# A minibinder against colony stimulating factor 3

The starting design was an 81-residue minibinder that laid a strand and nearby loops against a mostly helical surface of colony stimulating factor 3. Every structure and binding outcome here is a prediction, with no affinity measurement behind it.

Target sequence: MCFLTRGLALLLGVLLWQALHGAPLTELSGDQDFQLFLQRNLEFTRKIRGDVAALQRVVCDTLQLCKEDELVLVRQDLDIAQAPLEQCHKRTFQAETCFSQIRAGLHIYHSSLATIQALLPGHTGLVETLQLDMANLSSNIQQQMDDLGLATVTYPTENQDPLPTFSSNFHHQVGGFFILANFQRFLETAYRALRHLTSL

Starting design: MEFIIAEVEVAAEEFRKGKISKEEILEKLRKAIEESKGDGFRFILLSEKGKVRLIFPKEKAEEGLKLFEKRLEELEKEEEQ

Computed backbone of the complex, before any changes:
Amino acid sequence: MCFLTRGLALLLGVLLWQALHGAPLTELSGDQDFQLFLQRNLEFTRKIRGDVAALQRVVCDTLQLCKEDELVLVRQDLDIAQAPLEQCHKRTFQAETCFSQIRAGLHIYHSSLATIQALLPGHTGLVETLQLDMANLSSNIQQQMDDLGLATVTYPTENQDPLPTFSSNFHHQVGGFFILANFQRFLETAYRALRHLTSL
Amino acid sequence: MEFIIAEVEVAAEEFRKGKISKEEILEKLRKAIEESKGDGFRFILLSEKGKVRLIFPKEKAEEGLKLFEKRLEELEKEEEQ
Repeated sequence: MCFLTRGLALLLGVLLWQALHGAPLTELSGDQDFQLFLQRNLEFTRKIRGDVAALQRVVCDTLQLCKEDELVLVRQDLDIAQAPLEQCHKRTFQAETCFSQIRAGLHIYHSSLATIQALLPGHTGLVETLQLDMANLSSNIQQQMDDLGLATVTYPTENQDPLPTFSSNFHHQVGGFFILANFQRFLETAYRALRHLTSL
Repeated sequence: MEFIIAEVEVAAEEFRKGKISKEEILEKLRKAIEESKGDGFRFILLSEKGKVRLIFPKEKAEEGLKLFEKRLEELEKEEEQ
């Protein structure tokens, strides 16, 4: 009598444990609410990419820093923020991990935009709008992951990382160029990952 | 230091026609580096196909000259095809 009840409790515990881990995000591609989340944030990511491109144009027009291949000798000397999206690429795609990496990278680049703000004081409004949109995108992803019962990381609202120190004005300007280039590639990969999920 | 990039332009047509040698171009660039007070340099190779730019800080002047020499050698190989 007792070990039959005990055996059933162990089996129910295993089944409950499996249910609490949820289904992979890729199995939700047909869900209407998940599709609305993806479509809204595809559009939002496109807007953010446009704002980064506007800043890249300002850097090109005012500082004549336009193409990475002109700067091969300085790239190695600069410790420029990069945020990996390994699990967002098609060959290694894992949707839950990809979302976590997008949020981690948005936090890193949000901090890095302080360098851009210092570099382009006449464009503070554009940088602040971009930072707000990045925080909103991160919050949208967090909310969706929370609604699905997935683990999320909480990031501080205020960035407390110190500003990077550059050895010269030249290096400060080139550092700003690479931050924006790296961020644009990050956003392109994030956009493609969201789009990939819409078509599963 | 002020953000001032010294620019030096080189016409690819003169190089291709043999009117100026690779060594003469590099000496012109080295002299410009010695005379400049700026933080960095932008060397520009002008051709009918467009501009090739190389940007580097002053402390990398020798590496910049070597890389620009490599770009001139690549230009010669492209024209032979």

On the binder's third strand, I55 formed a backbone hydrogen bond with target E70, and R53 made a salt bridge to the same residue. Binder F3, I5, D39, I55 and P57 gathered around target F170, while binder F56 and L67 rested against target L73. From a loop, binder K60 paired with target D77.

Each candidate added substitutions to the incumbent, the best design so far.

## The binder strands around target F170

The first candidate combined I5F, G38A and G40V, and computed binding went up sharply. F5 kept the first strand's contact with target F170, and V40, on the second strand, reached that ring where glycine had not. A38, in a loop, made no lasting contact. Binder F3 gained target N169, while binder P57 lost F170. Extra nonpolar cover for the ring plausibly helped, though no substitution was isolated. All three were carried forward.

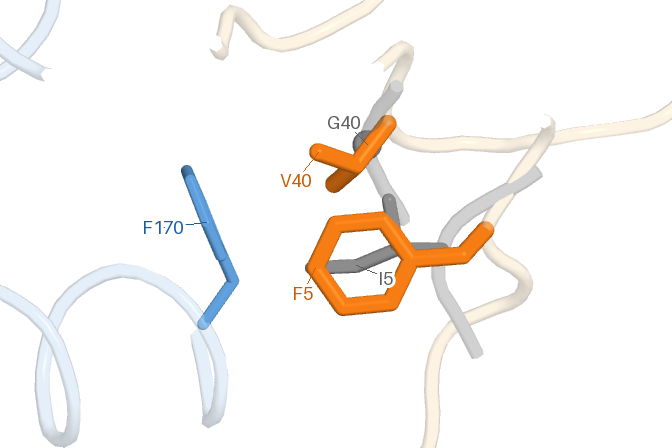
I5F and G40V beside target F170, with old side chains gray, new ones orange and target residues blue. Only one of the repeated predictions is pictured each time, with dashes for its possible hydrogen bonds; a bond that most other predictions lack is treated as absent in the text.

## The N-terminus and the face toward target L73 and D77

M1Y, E63F and L67I together were predicted to be severely damaging. In the incumbent, M1 hydrogen-bonded through its backbone to target N169, and E63 and L67, on the third helix, leaned on target L73. The variant could not be placed reliably, leaving the cause open.

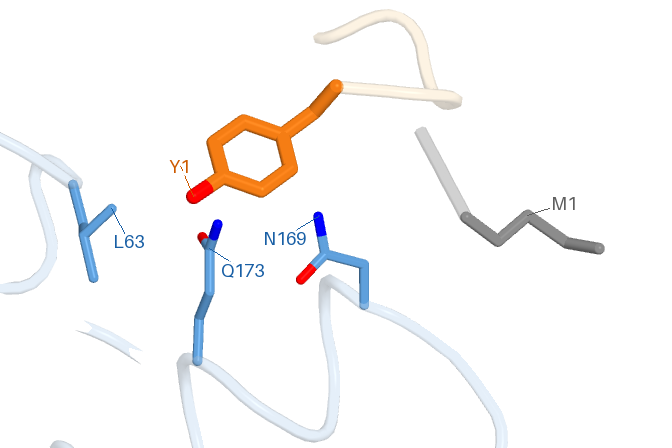
M1Y overlaid on the earlier pose, with target L63, N169 and Q173.

With L54H and F56K, the design was far less likely to bind, by the model. On the third strand, L54 had grazed target E70 and V72, and F56 had covered target L73. No dependable pose emerged, but polar side chains may suit this largely nonpolar stretch poorly.

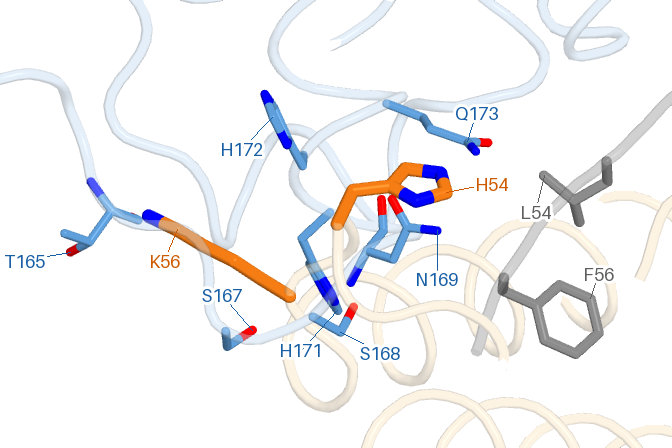
L54H and F56K overlaid on the earlier pose, with target residues including N169, H171 and Q173.

Pairing R42L with K60F was predicted to weaken binding greatly. R42, on the second strand, had lain against target Q64, while K60 had bonded to target D77 and the backbone of target L73. The new placement was uncertain, though phenylalanine cannot supply lysine's salt bridge.

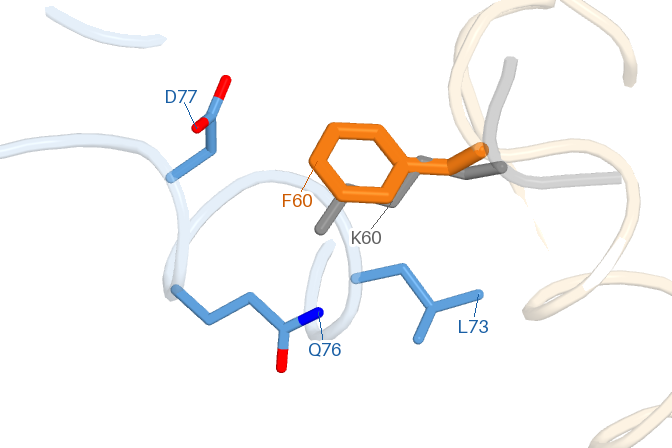
K60F with target L73, Q76 and D77.

Next came M1W, E59K and K60Y, and computed binding went down. Loop residue K59 took over the salt bridge to target D77, and Y60 hydrogen-bonded to that aspartate while lying along target L73 and Q76. However, W1 lost the backbone bond to target N169, and binder F3 left target N169 and Q173. Those N-terminal losses may have outweighed the loop's gains.

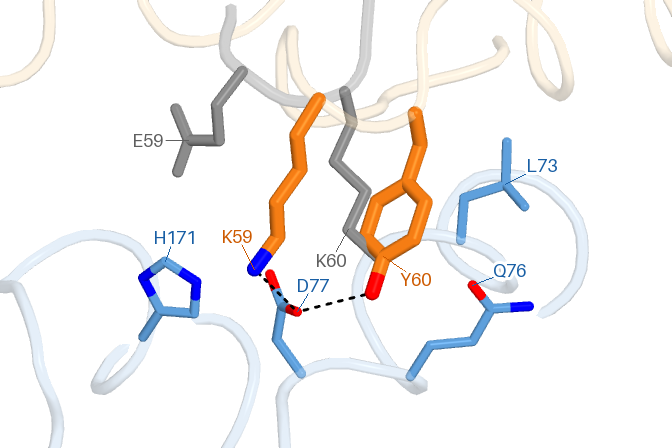
K60Y and E59K with target L73, Q76, D77 and H171.

V40L with K60L was predicted to impair binding heavily. The first enlarged the side chain against target F170, and the second removed the charge facing target D77. Either could have mattered, and there was no trustworthy pose to tell them apart.

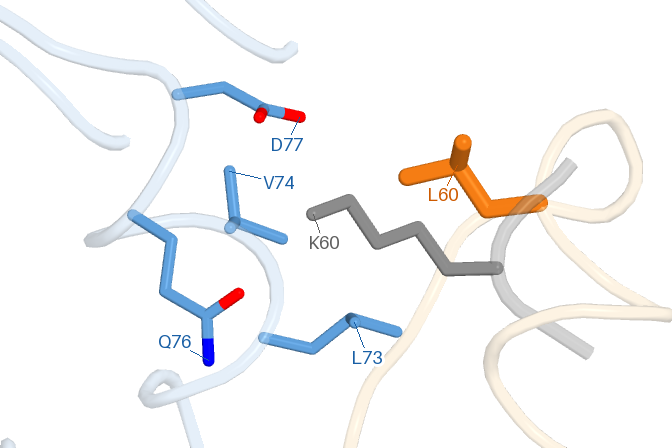
K60L with target L73, V74, Q76 and D77.

## The first strand and its neighbors at target F170

A candidate carrying F3R, F5R and F15Y was less likely to bind, by the model. Both phenylalanines had touched target F170, whereas neither arginine held a stable contact, suggesting that this patch prefers uncharged partners. Position 15, in the first helix, stayed off the interface.

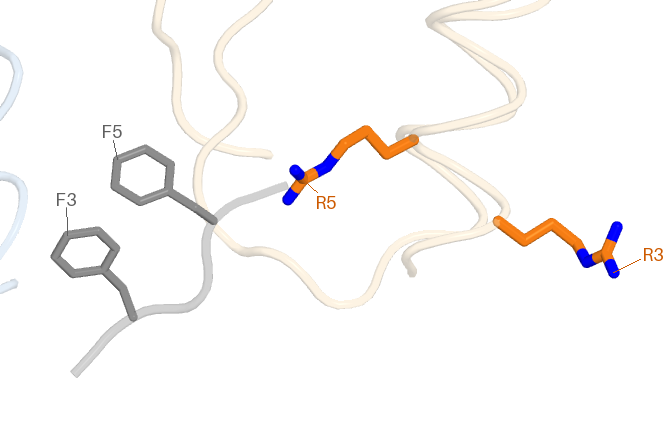
F3R and F5R, with the old binder overlaid on the new pose and no target residue near enough to draw.

F3I and A11F were predicted to be advantageous. In the N-terminal loop, I3 still met target N169 and F170 but gave up Q173, so an aromatic ring appeared unnecessary there. Position 11, on the first strand, had no persistent target contact before or after. The contacts did not explain the gain. Both substitutions joined the incumbent.

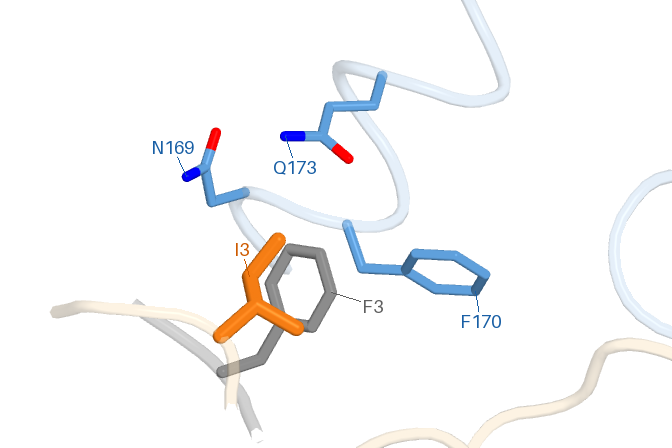
F3I with target N169, F170 and Q173.

Adding F5Y and G64A was predicted to strengthen binding. Y5 traded firm contact with target F170 for light contact with target L63, F170 and Q173, and A64 only brushed target L73, as glycine had. Alanine may have steadied the third helix, since it favors helices more than glycine does, but the contacts offered no clear reason. This candidate became the incumbent.

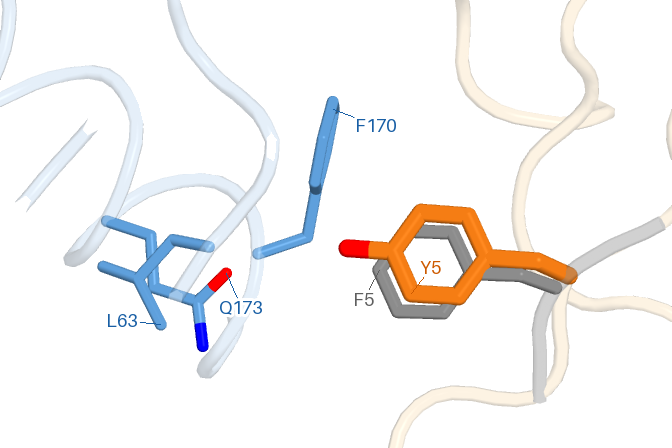
F5Y with target L63, F170 and Q173.

## The second strand and the loop facing target D77

With V40I, E59P and K60V, computed binding fell steeply. I40 stayed against target F170, P59 lost a faint contact with target H171, and V60 settled on target L73 without the salt bridge to target D77. Binder M1 also lost its bond to target N169. The missing polar links were a plausible cause, and proline may have constrained the loop.

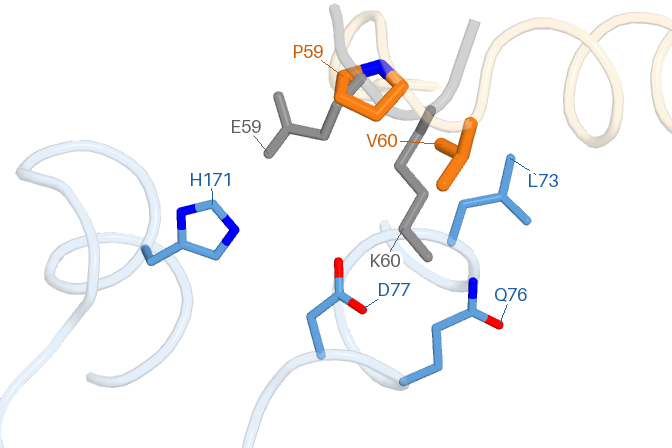
K60V and E59P with target L73, Q76, D77 and H171.

V40I returned alongside R42L, a pairing predicted to be highly damaging. I40 again met target F170, while L42 lost arginine's glancing contact with target Q64. Elsewhere, binder M1 lost its bond to target N169, and binder L54 and I55 lost packing against target L73 and E70, respectively. A bulkier residue 40 might have shifted the binder, although it was never tested alone.

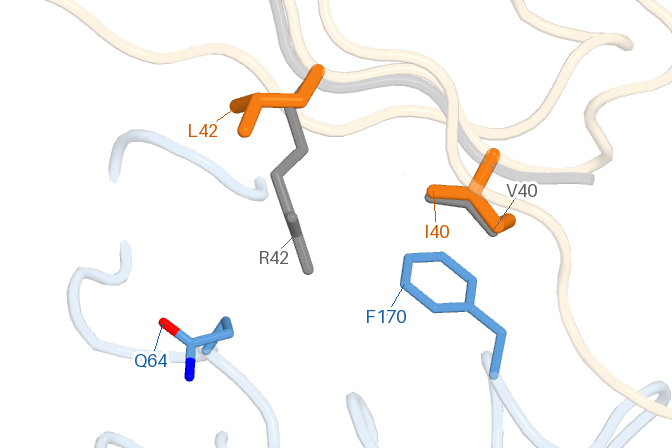
V40I and R42L with target Q64 and F170.

## The third strand and helix along target E70 to Q76

I55N and L67F were predicted to weaken binding. N55 preserved the backbone bond to target E70 and the contact with target L71, but no longer nestled against E70 or target F170. F67 left target L73 and only skimmed target V72. Reduced nonpolar contact at either site could account for the decline.

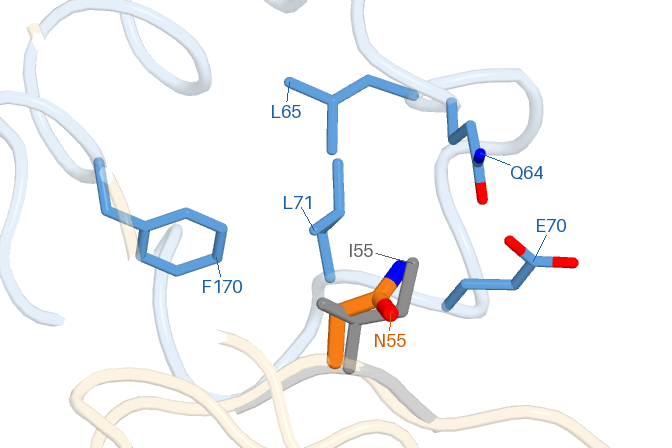
I55N with target Q64, L65, E70, L71 and F170.

The combination of Y5N, V40W and E63W made binding much less likely, by the model. In the incumbent, Y5 and V40 bordered target F170, and E63 lay against target L73 while hydrogen-bonding to target Q76. The tryptophans may have been too large, but the modelled complex was too uncertain to show it.

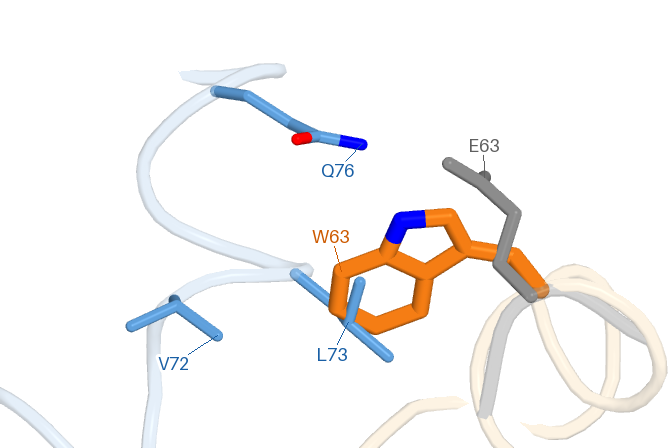
E63W overlaid on the earlier pose, with target V72, L73 and Q76.

For I55F, K60Y and L67Y, computed binding went down. F55 kept isoleucine's contacts and added target L65, Y60 hydrogen-bonded to target D77 and H171, and binder R42 gained a salt bridge to target E70. Against that, Y67 moved from target L73 to V72, and both the D77 salt bridge and binder M1's bond to target N169 disappeared. The new contacts apparently did not compensate.

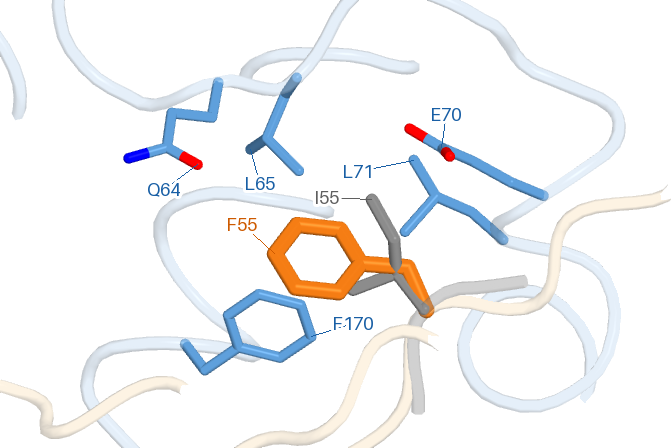
I55F with target Q64, L65, E70, L71 and F170.

R53T and K60T were predicted to impair binding. T53 still touched target E70, but T60 scarcely reached target L73 and D77 and made no salt bridge. Removing positive charge opposite these acidic residues probably contributed.

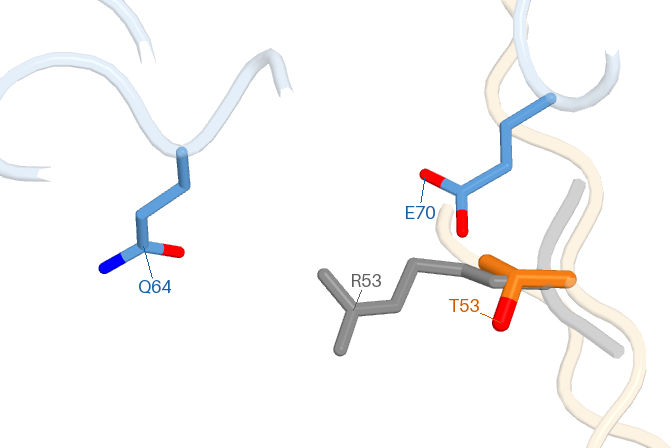
R53T with target Q64 and E70.

Changing the third strand with L54Y, I55T and P57A sent computed binding far down. T55 kept the backbone bond to target E70 and added another hydrogen bond to it, and both T55 and A57 still met target F170. However, Y54 left target L73 for slight contact with target D69 and E70, and binder E63 lost L73 too. Uncovering that leucine may have been costly.

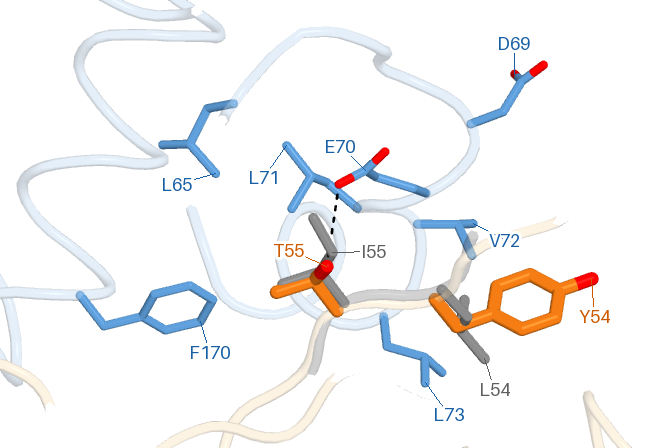
I55T and L54Y with target residues including D69, E70, L73 and F170.

## The whole interface

The best design was the incumbent established by F5Y and G64A. Relative to the start it carried F3I, I5Y, A11F, G38A, G40V and G64A. Its interface was confidently modelled, and it was predicted to be far more likely to bind.

Final design: MEIIYAEVEVFAEEFRKGKISKEEILEKLRKAIEESKADVFRFILLSEKGKVRLIFPKEKAEEALKLFEKRLEELEKEEEQ

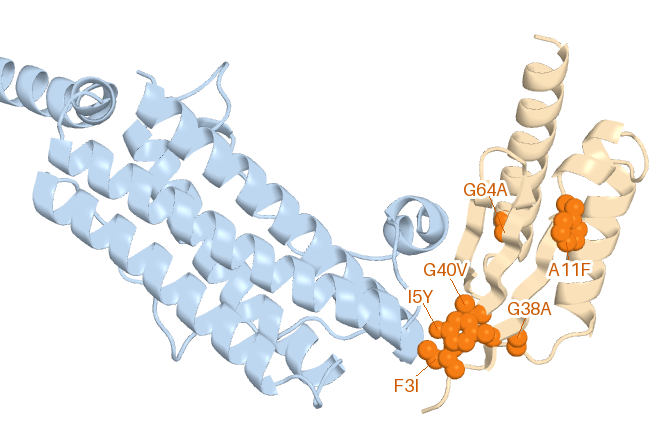
The final complex, with the target pale blue, the binder pale orange and side chains that differ from the start as orange spheres.

The predictions favored moderately sized nonpolar side chains around target F170, supplied by binder I3, V40, I55 and P57, with Y5 at the margin. They also favored keeping target L73 covered by binder L54, L67 and E63, whose carboxylate could reach target Q76. Around these patches, the preferred design kept backbone bonds from binder M1 to target N169 and from binder I55 to target E70. It also held positive charges opposite acids, with binder R53 beside target E70 and binder K60 paired with target D77.

The predictions disfavored candidates that replaced binder K60, enlarged V40, put arginine at positions 3 and 5, or made positions 54 to 56 more polar. Aromatic replacements at binder positions 1, 63 and 67 also appeared only in losing candidates. Because substitutions always came in groups, these cautions rest on combinations rather than on any residue alone.